The difficulty at this site is that a binder has to satisfy three kinds of chemistry at once. The target offers the backbone of a strand, which can pair with a strand from the binder. Around it lie oily side chains that need to be covered, and set among those are both acidic and basic groups, so a charge that helps at one point can repel a few residues away. The target is TFB5, a small subunit of the general transcription and DNA repair factor TFIIH, here from Sordariomycetes.

Target sequence: MPRAIRGVLIECDPSIKSIIVNIDSKNHDYIIEDLDEERVVVKENMVALLKQKLEDRLKENLPPAQNQAPSEDEKDKNPTASQTQASPSPSP

The binder is a 64-residue miniprotein with four strands and a helix.

Starting design: MERFEHDGKTYWMRKDGDVLTATVQTPNGEVVIIELDLEDSVRNMSLEELLPIAARVADRVLND

The predicted pose of the binder on its target:
Amino acid sequence: MPRAIRGVLIECDPSIKSIIVNIDSKNHDYIIEDLDEERVVVKENMVALLKQKLEDRLKENLPPAQNQAPSEDEKDKNPTASQTQASPSPSP
Amino acid sequence: MERFEHDGKTYWMRKDGDVLTATVQTPNGEVVIIELDLEDSVRNMSLEELLPIAARVADRVLND
């Protein structure tokens, strides 16, 4: 008797797919079928949780910066450094 | 795993022992994964030869 289950196809860059496979590798809770390097089918009810875990993994590694982007200062995120002349911080 | 286009749908098919697994995507974007136990009469058929069988099962599942 055939078995059938619905899924959601995720098409993404191979780098993102590798992260998804890594997230799934511990308990195999998410992936139903690994189709190719850029395509994977996940359980319909697990898509939201997978997206959350993927976001968490990407935040840990910091977003990719463009080589040609204008210079951007990362401030006020880590230390509560001000732009005053407090000795320890200010370096571009 | 081999990919086929059939009757407006895309199939990704593989065999694992006596089980045929077909992932089917419709033009509307719906995706179903079907697993079929292969009886002896079709067990040695290629994926291309099994495609019509998978398509009939997929149509039944999608129309339910």

All structures and effects described here were computed, by comparing how a structure prediction model rated each interface; nothing was measured.

In the starting model, the binder's strand 4 ran along the target's first strand. The backbones of binder V31, I33 and E35 hydrogen-bonded with target G7, I5 and R3 respectively. Binder I33 also covered target I5, I32, E33 and V41, while binder E35 formed a salt bridge with target R3. Binder M1, W12 and T23 gathered around target L35, binder R14 paired with target E33, and V57 and V61 on the binder's helix met target P2 and A4. One awkward spot stood out: binder R3 sat close to target R39, positive against positive.

Each step below changed the working design, meaning the best design up to that point.

### Step 1: R3I

The mutation R3I replaced the arginine on binder strand 1 that sat near target R39. It removed a like-charge clash and put an oily side chain in its place. The calculation saw no real change in binding, and the starting design stayed as the working design. I3 made no lasting contact with the target, and the binder settled in a different pose. The repulsion from target R39 was probably weak to begin with, since removing it brought no predicted gain.

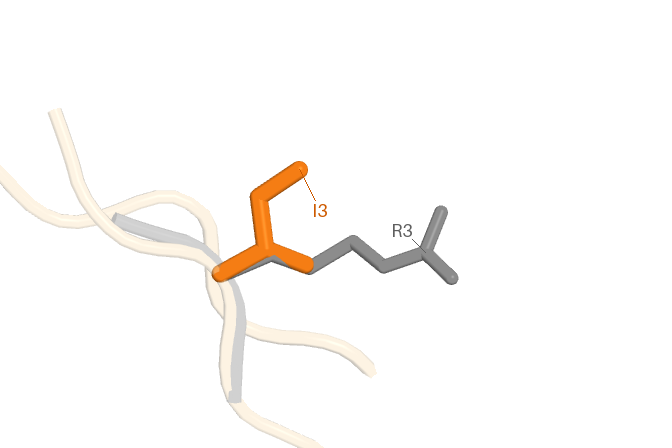
Close-up of R3I, with the old side chain in gray and the new one in orange, the old binder being laid onto the new pose; no target residue, which would be blue, is close enough to be drawn. Here and below, any dashes link polar atoms that lie close in one sampled model; some don't hold up in repeat predictions, and the text doesn't count them.

### Step 2: W12T

W12, on binder strand 2, lay against target L35. The mutation W12T swapped this large aromatic for a small, polar side chain. It was predicted to be harmless, though not helpful, so the working design was kept. T12 did not reach the target, and the binder again took up another pose. The contacts do not show what made up for the lost tryptophan.

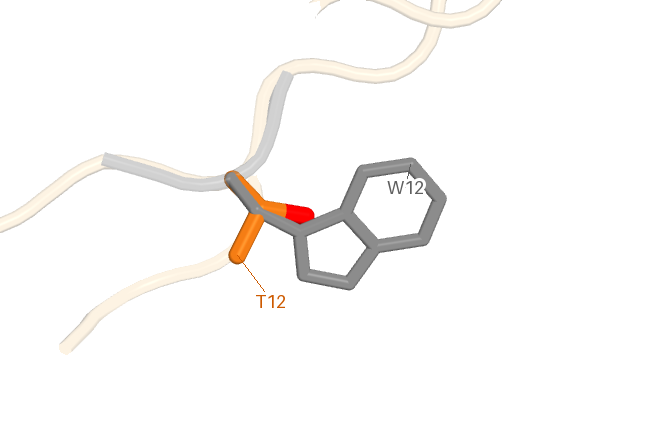
Close-up of W12T, with the old binder laid onto the new pose and no target residue close enough to be drawn.

### Step 3: T23W/I33M/R60L

Three mutations were made together. T23, on strand 3, touched target L35. I33, on strand 4, covered target I5, I32, E33 and V41 and hydrogen-bonded to I5 through its backbone. R60, on the helix, only grazed target P2. The combination was predicted to impair binding, and the working design did not change. In the altered pose W23 lay on target P2 and L60 on target I32, while M33 kept backbone bonds, now to target R3 and I5, but covered only A4. The loss may reflect the smaller oily area covered by residue 33, though the three mutations cannot be separated.

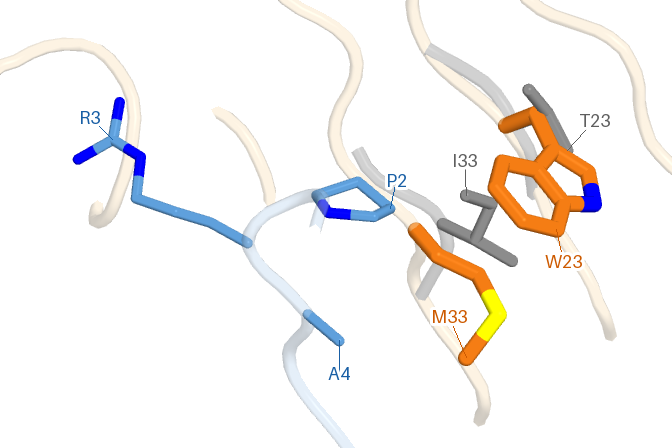
Close-up of T23W and I33M, with the old binder laid onto the new pose, near target P2, R3 and A4.

### Step 4: T21I

T21 sat on binder strand 3 and had only slight contact with target E33. T21I made it larger and fully apolar. Predicted affinity was essentially unchanged, so the mutation was not carried forward. I21 found no stable partner on the target, and the pose shifted somewhat. An oily side chain has little to offer an acidic neighbor, which may be why the extra bulk brought nothing.

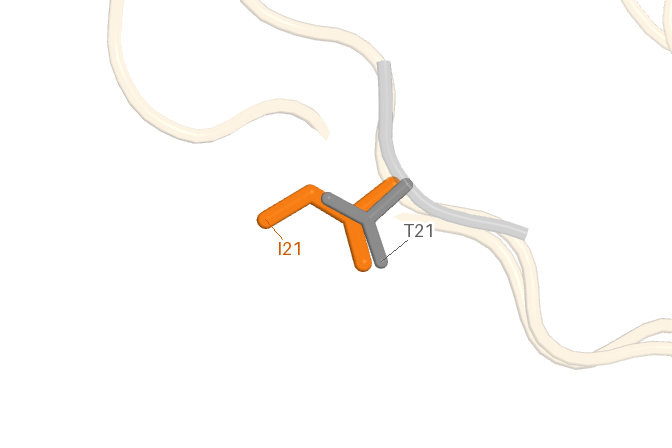
Close-up of T21I, with the old binder laid onto the new pose and no target residue close enough to be drawn.

### Step 5: R14E/Q25R/E35D

This step altered charges at three places. R14, on strand 2, paired with target E33; Q25, on strand 3, lightly touched target L9; and E35, on strand 4, held target R3 by both a salt bridge and a backbone hydrogen bond. Together the mutations were predicted to be neutral, and the working design stayed put. Neither E14 nor R25 kept a contact in the new pose. D35, however, formed a salt bridge with target R6 and backbone bonds to I5 and G7. That new acid-base pair may have offset the lost ones, although the net result belongs to all three mutations.

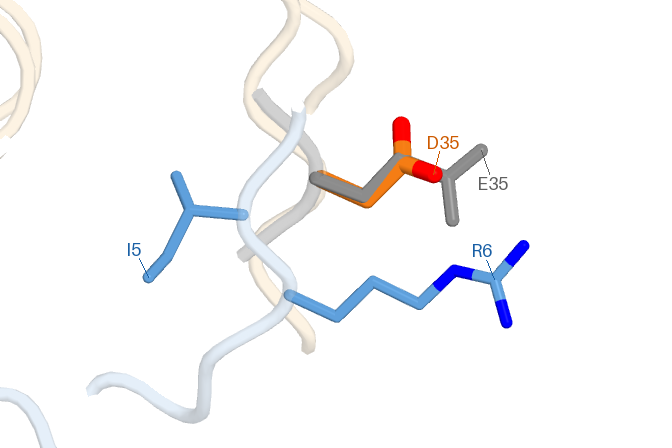
Close-up of E35D, with the old binder laid onto the new pose, near target I5 and R6.

### Step 6: R14N

Here R14 was changed alone. R14N kept a polar side chain but gave up the positive charge that paired with target E33. The calculation neither favored nor disfavored it, and the arginine was retained. N14 had no lasting contact, and the pose was again different. In this background, the salt bridge was apparently not essential to the predicted binding.

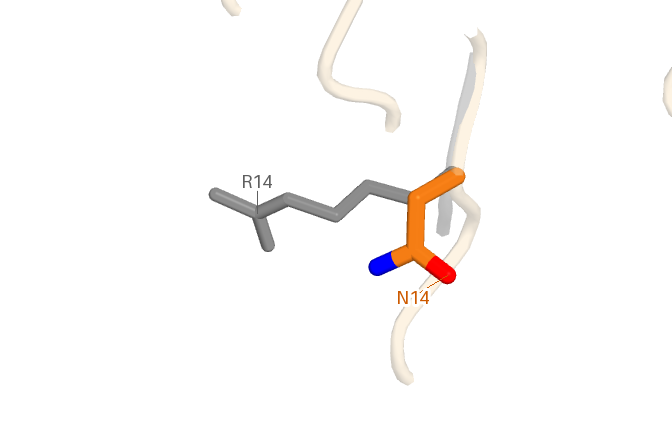
Close-up of R14N, with the old binder laid onto the new pose and no target residue close enough to be drawn.

### Step 7: Q25I

Q25, on binder strand 3, had a slight contact with target L9. The mutation Q25I replaced its polar side chain with a branched, oily one. This was predicted to improve binding, and Q25I entered the working design. I25 lightly touched both target L9 and L35. Elsewhere, binder W12 now also met target D36, and binder L36 rested on target P2. An apolar side chain is a better match for two leucines than an amide, which is the likely reason, though the direct contacts remained modest.

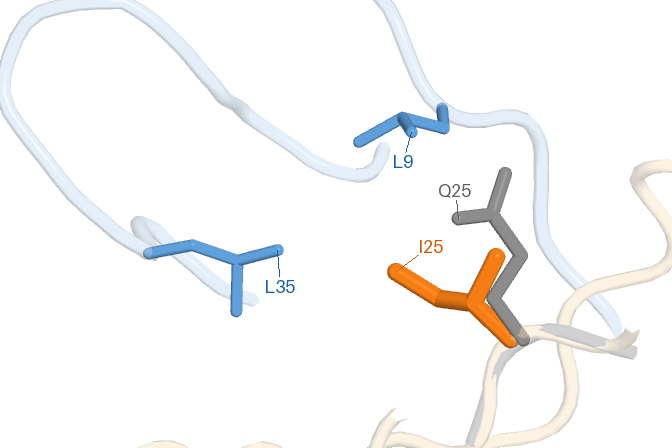
Close-up of Q25I near target L9 and L35.

### Step 8: R14G/V32L/L36V

R14 paired with target E33, V32 on strand 4 brushed target I5 and R6, and L36 on the same strand rested on target P2. One mutation removed a side chain altogether, and the other two resized oily ones. The set was disfavored by the calculation, and the working design with I25 was kept. G14 touched nothing, L32 moved onto target R3, and V36 lay against V8 and L9 in a changed pose. New oily contacts did not rescue the design, and nothing in the contacts says which mutation did the harm.

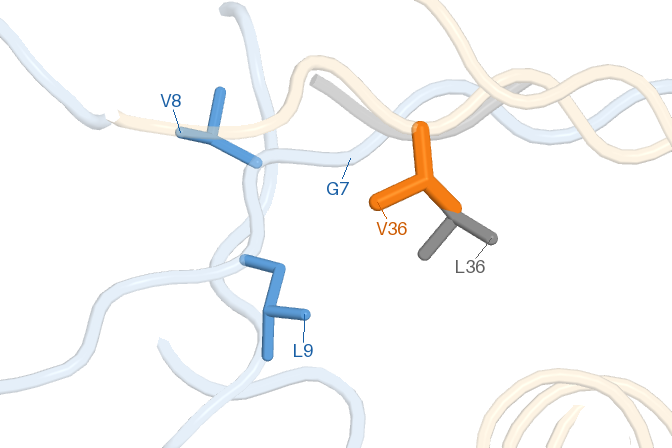
Close-up of L36V, with the old binder laid onto the new pose, near target G7, V8 and L9.

### Step 9: M1P/N28K/L36I

M1, in the binder's leading loop, lay on target L35. N28, in another loop, was clear of the target, and L36 rested on target P2. The new residues were a rigid proline, a positively charged lysine and a branched isoleucine. Predicted affinity was higher, and all three mutations joined the working design. P1 still covered target L35, K28 remained without a contact, and I36 touched P2 more lightly than leucine had. These contacts do not explain the gain, and it cannot be assigned to any one of the three.

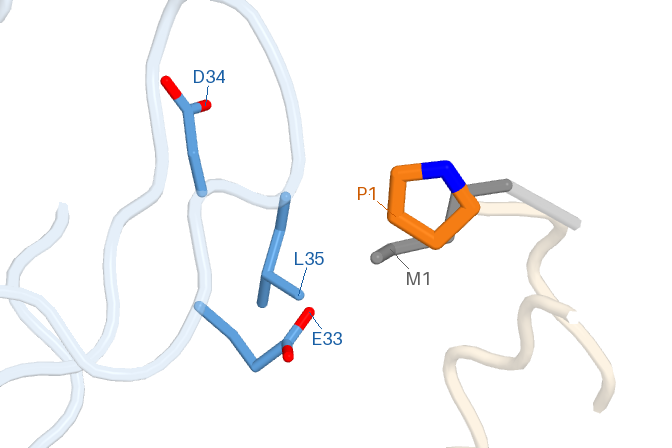
Close-up of M1P near target E33, D34 and L35.

### Step 10: T21I/I33V/I34L

T21 had its slight contact with target E33. I33 was the broad oily contact on target I5, I32, E33 and V41, and its neighbor I34 met target A4. The trio was predicted to be strongly harmful, and the working design stayed as it was. In the new pose I21 was idle, V33 kept its backbone bond to target I5 but lost its side-chain contacts, and L34 turned up against I5. The shorter valine probably covers the oily surface less well, but this step alone cannot separate it from its companions.

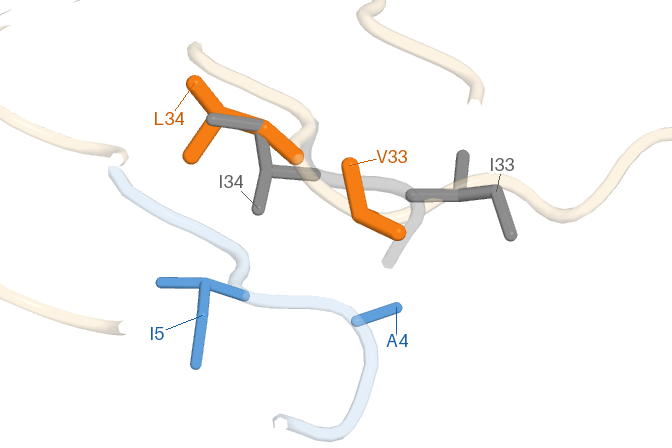
Close-up of I33V and I34L, with the old binder laid onto the new pose, near target A4 and I5.

### Step 11: I33V

This step tested I33V by itself, trimming a single carbon from the side chain that covered target I5, I32, E33 and V41. It was predicted to impair binding, less severely than the trio before it, and I33 was kept. The backbone of V33 bonded with target R3 and I5, yet its side chain no longer held the oily patch, and the pose shifted. The likely cause is lost apolar contact, since the backbone pairing survived.

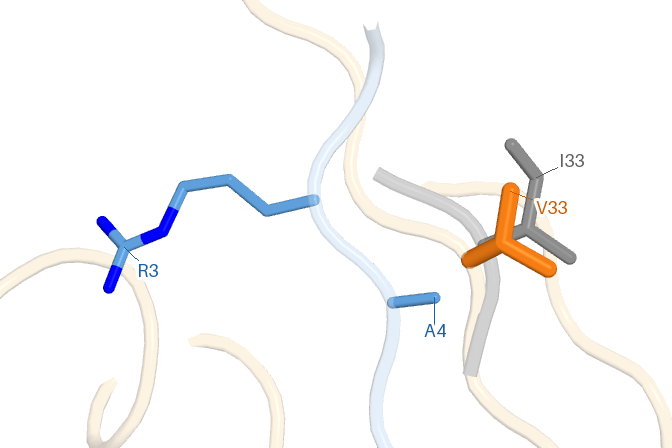
Close-up of I33V, with the old binder laid onto the new pose, near target R3 and A4.

### Step 12: E30I/V31A/L62M

E30, at the start of strand 4, lightly touched target R6. V31 hydrogen-bonded to target G7 through its backbone and lay against G7, L9 and V41. L62, on the helix, had no contact. The three mutations together were predicted to be badly harmful, and none was adopted. I30 moved onto target P2, M62 grazed R3, and the backbone of A31 bonded with R3 instead of G7 in a different pose. Alanine's small side chain may have left the patch around L9 and V41 uncovered, though the other mutations could have contributed.

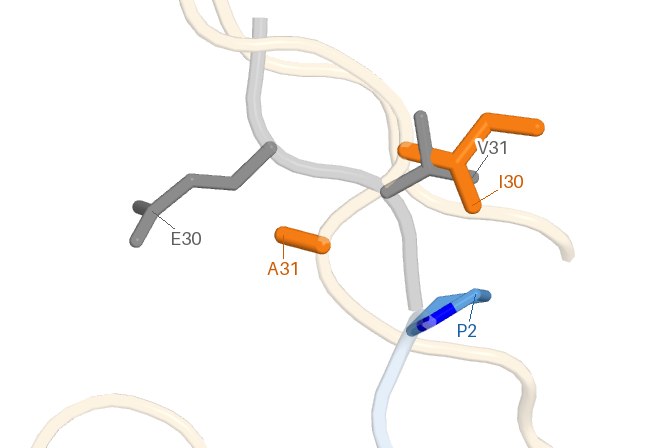
Close-up of E30I and V31A, with the old binder laid onto the new pose, near target P2.

### Step 13: V31S

V31 was then changed alone, to a small, polar serine, at the spot where valine met target G7, L9 and V41. The calculation disfavored V31S, and the valine stayed. S31 only grazed target P2 and R3, its backbone bond to G7 was gone, and the binder sat differently. Serine has neither the bulk nor the oiliness to replace valine here, which probably accounts for the loss.

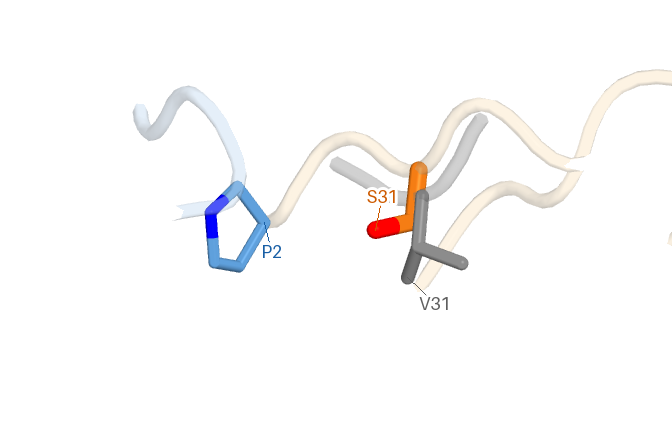
Close-up of V31S, with the old binder laid onto the new pose, near target P2.

### Step 14: I33E/D37Y/V57N

I33 covered the oily patch and target E33, D37 on strand 4 made a salt bridge with target R3, and V57 on the helix lay on target P2. The mutations introduced a negative charge, removed another, and turned an oily side chain polar. Binding was predicted to be much weaker, and the working design was unchanged. E33 of the binder kept its backbone bond to target I5 and touched I32, but now sat near the target's own E33. Y37 lost the link to R3, while N57 stayed on P2. Repulsion between the two glutamates is a likely contributor, not a proven sole cause.

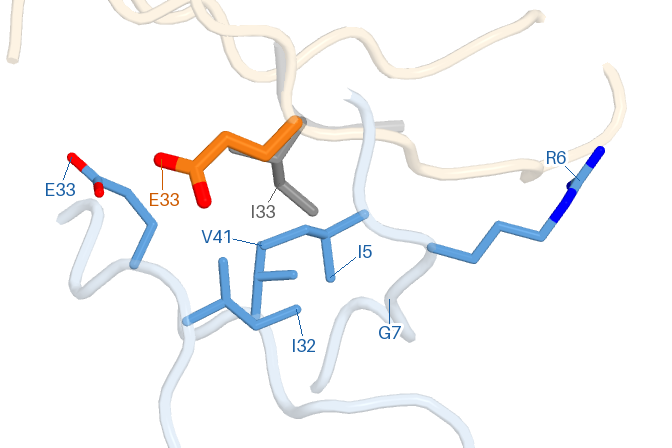
Close-up of I33E near target I5, R6, G7, I32, E33 and V41.

### Step 15: R14Y

R14Y put a large aromatic where the arginine paired with target E33. It was predicted to be harmful, and R14 was retained. Y14 had no stable contact, and the pose changed. Loss of the charge is not a sufficient explanation, because R14N had been harmless, albeit in the starting background. The contacts leave the cause open.

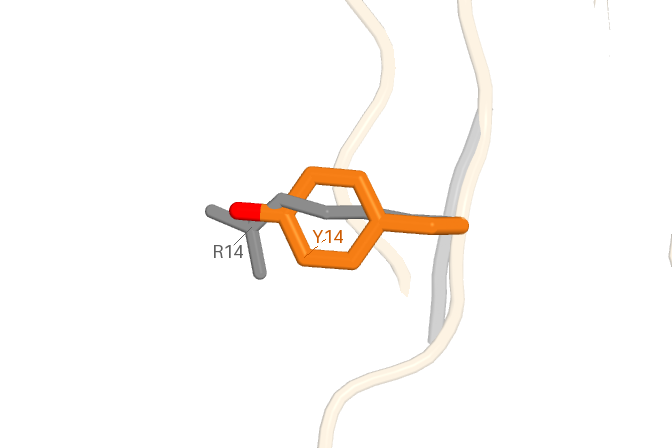
Close-up of R14Y, with the old binder laid onto the new pose and no target residue close enough to be drawn.

### Step 16: P1M/I25Q/I36L

These mutations restored the starting residues at three positions while leaving K28 in place. P1 lay on target L35, I25 lightly touched L9 and L35, and I36 grazed P2. Predicted affinity was far lower, so the working design kept P1, I25 and I36. M1 and Q25 both lost the target, and L36 moved onto G7 in another pose. Weaker oily cover around target L35 may be part of the reason, but the three reversals were not separated.

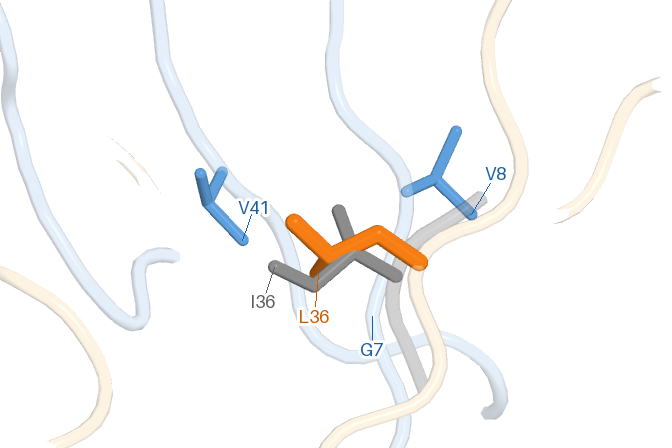
Close-up of I36L, with the old binder laid onto the new pose, near target G7, V8 and V41.

### The final design and what this target wants

The best design overall was the one reached at step 9, carrying M1P/Q25I/N28K/L36I. Its binding is predicted to be much better than that of the starting design.

Final design: PERFEHDGKTYWMRKDGDVLTATVITPKGEVVIIEIDLEDSVRNMSLEELLPIAARVADRVLND

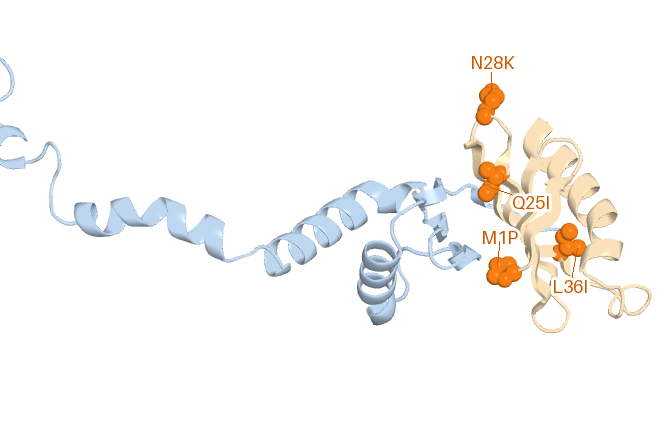
The whole final complex, with the target in pale blue, the binder in pale orange and the side chains that differ from the start as orange spheres.

The predictions favor a binder whose strand 4 pairs with the target's first strand and covers the oily surface beside it. Position 33 matters most clearly. It wants isoleucine, as valine alone was predicted to be worse, and methionine and glutamate appeared only in combinations that lost. An acid there also faces target E33. Position 31 wants valine's oily bulk against target L9 and V41; serine was worse alone, and alanine was part of a losing set.

Position 25 favors an apolar side chain near target L9 and L35, with isoleucine the one gain isolated to a single mutation. Proline at 1 and isoleucine at 36 belong to the best design, but their separate worth is unknown, as is that of lysine at 28.

For charge, the sensible course is to keep acids at 35 and 37 facing target R3, and arginine at 14 facing target E33. The evidence at 14 is mixed: asparagine was harmless, tyrosine was harmful, and no replacement helped. Removing the arginine at 3, close to target R39, brought no gain either. What the predictions most advise against is shrinking or charging the oily center of strand 4.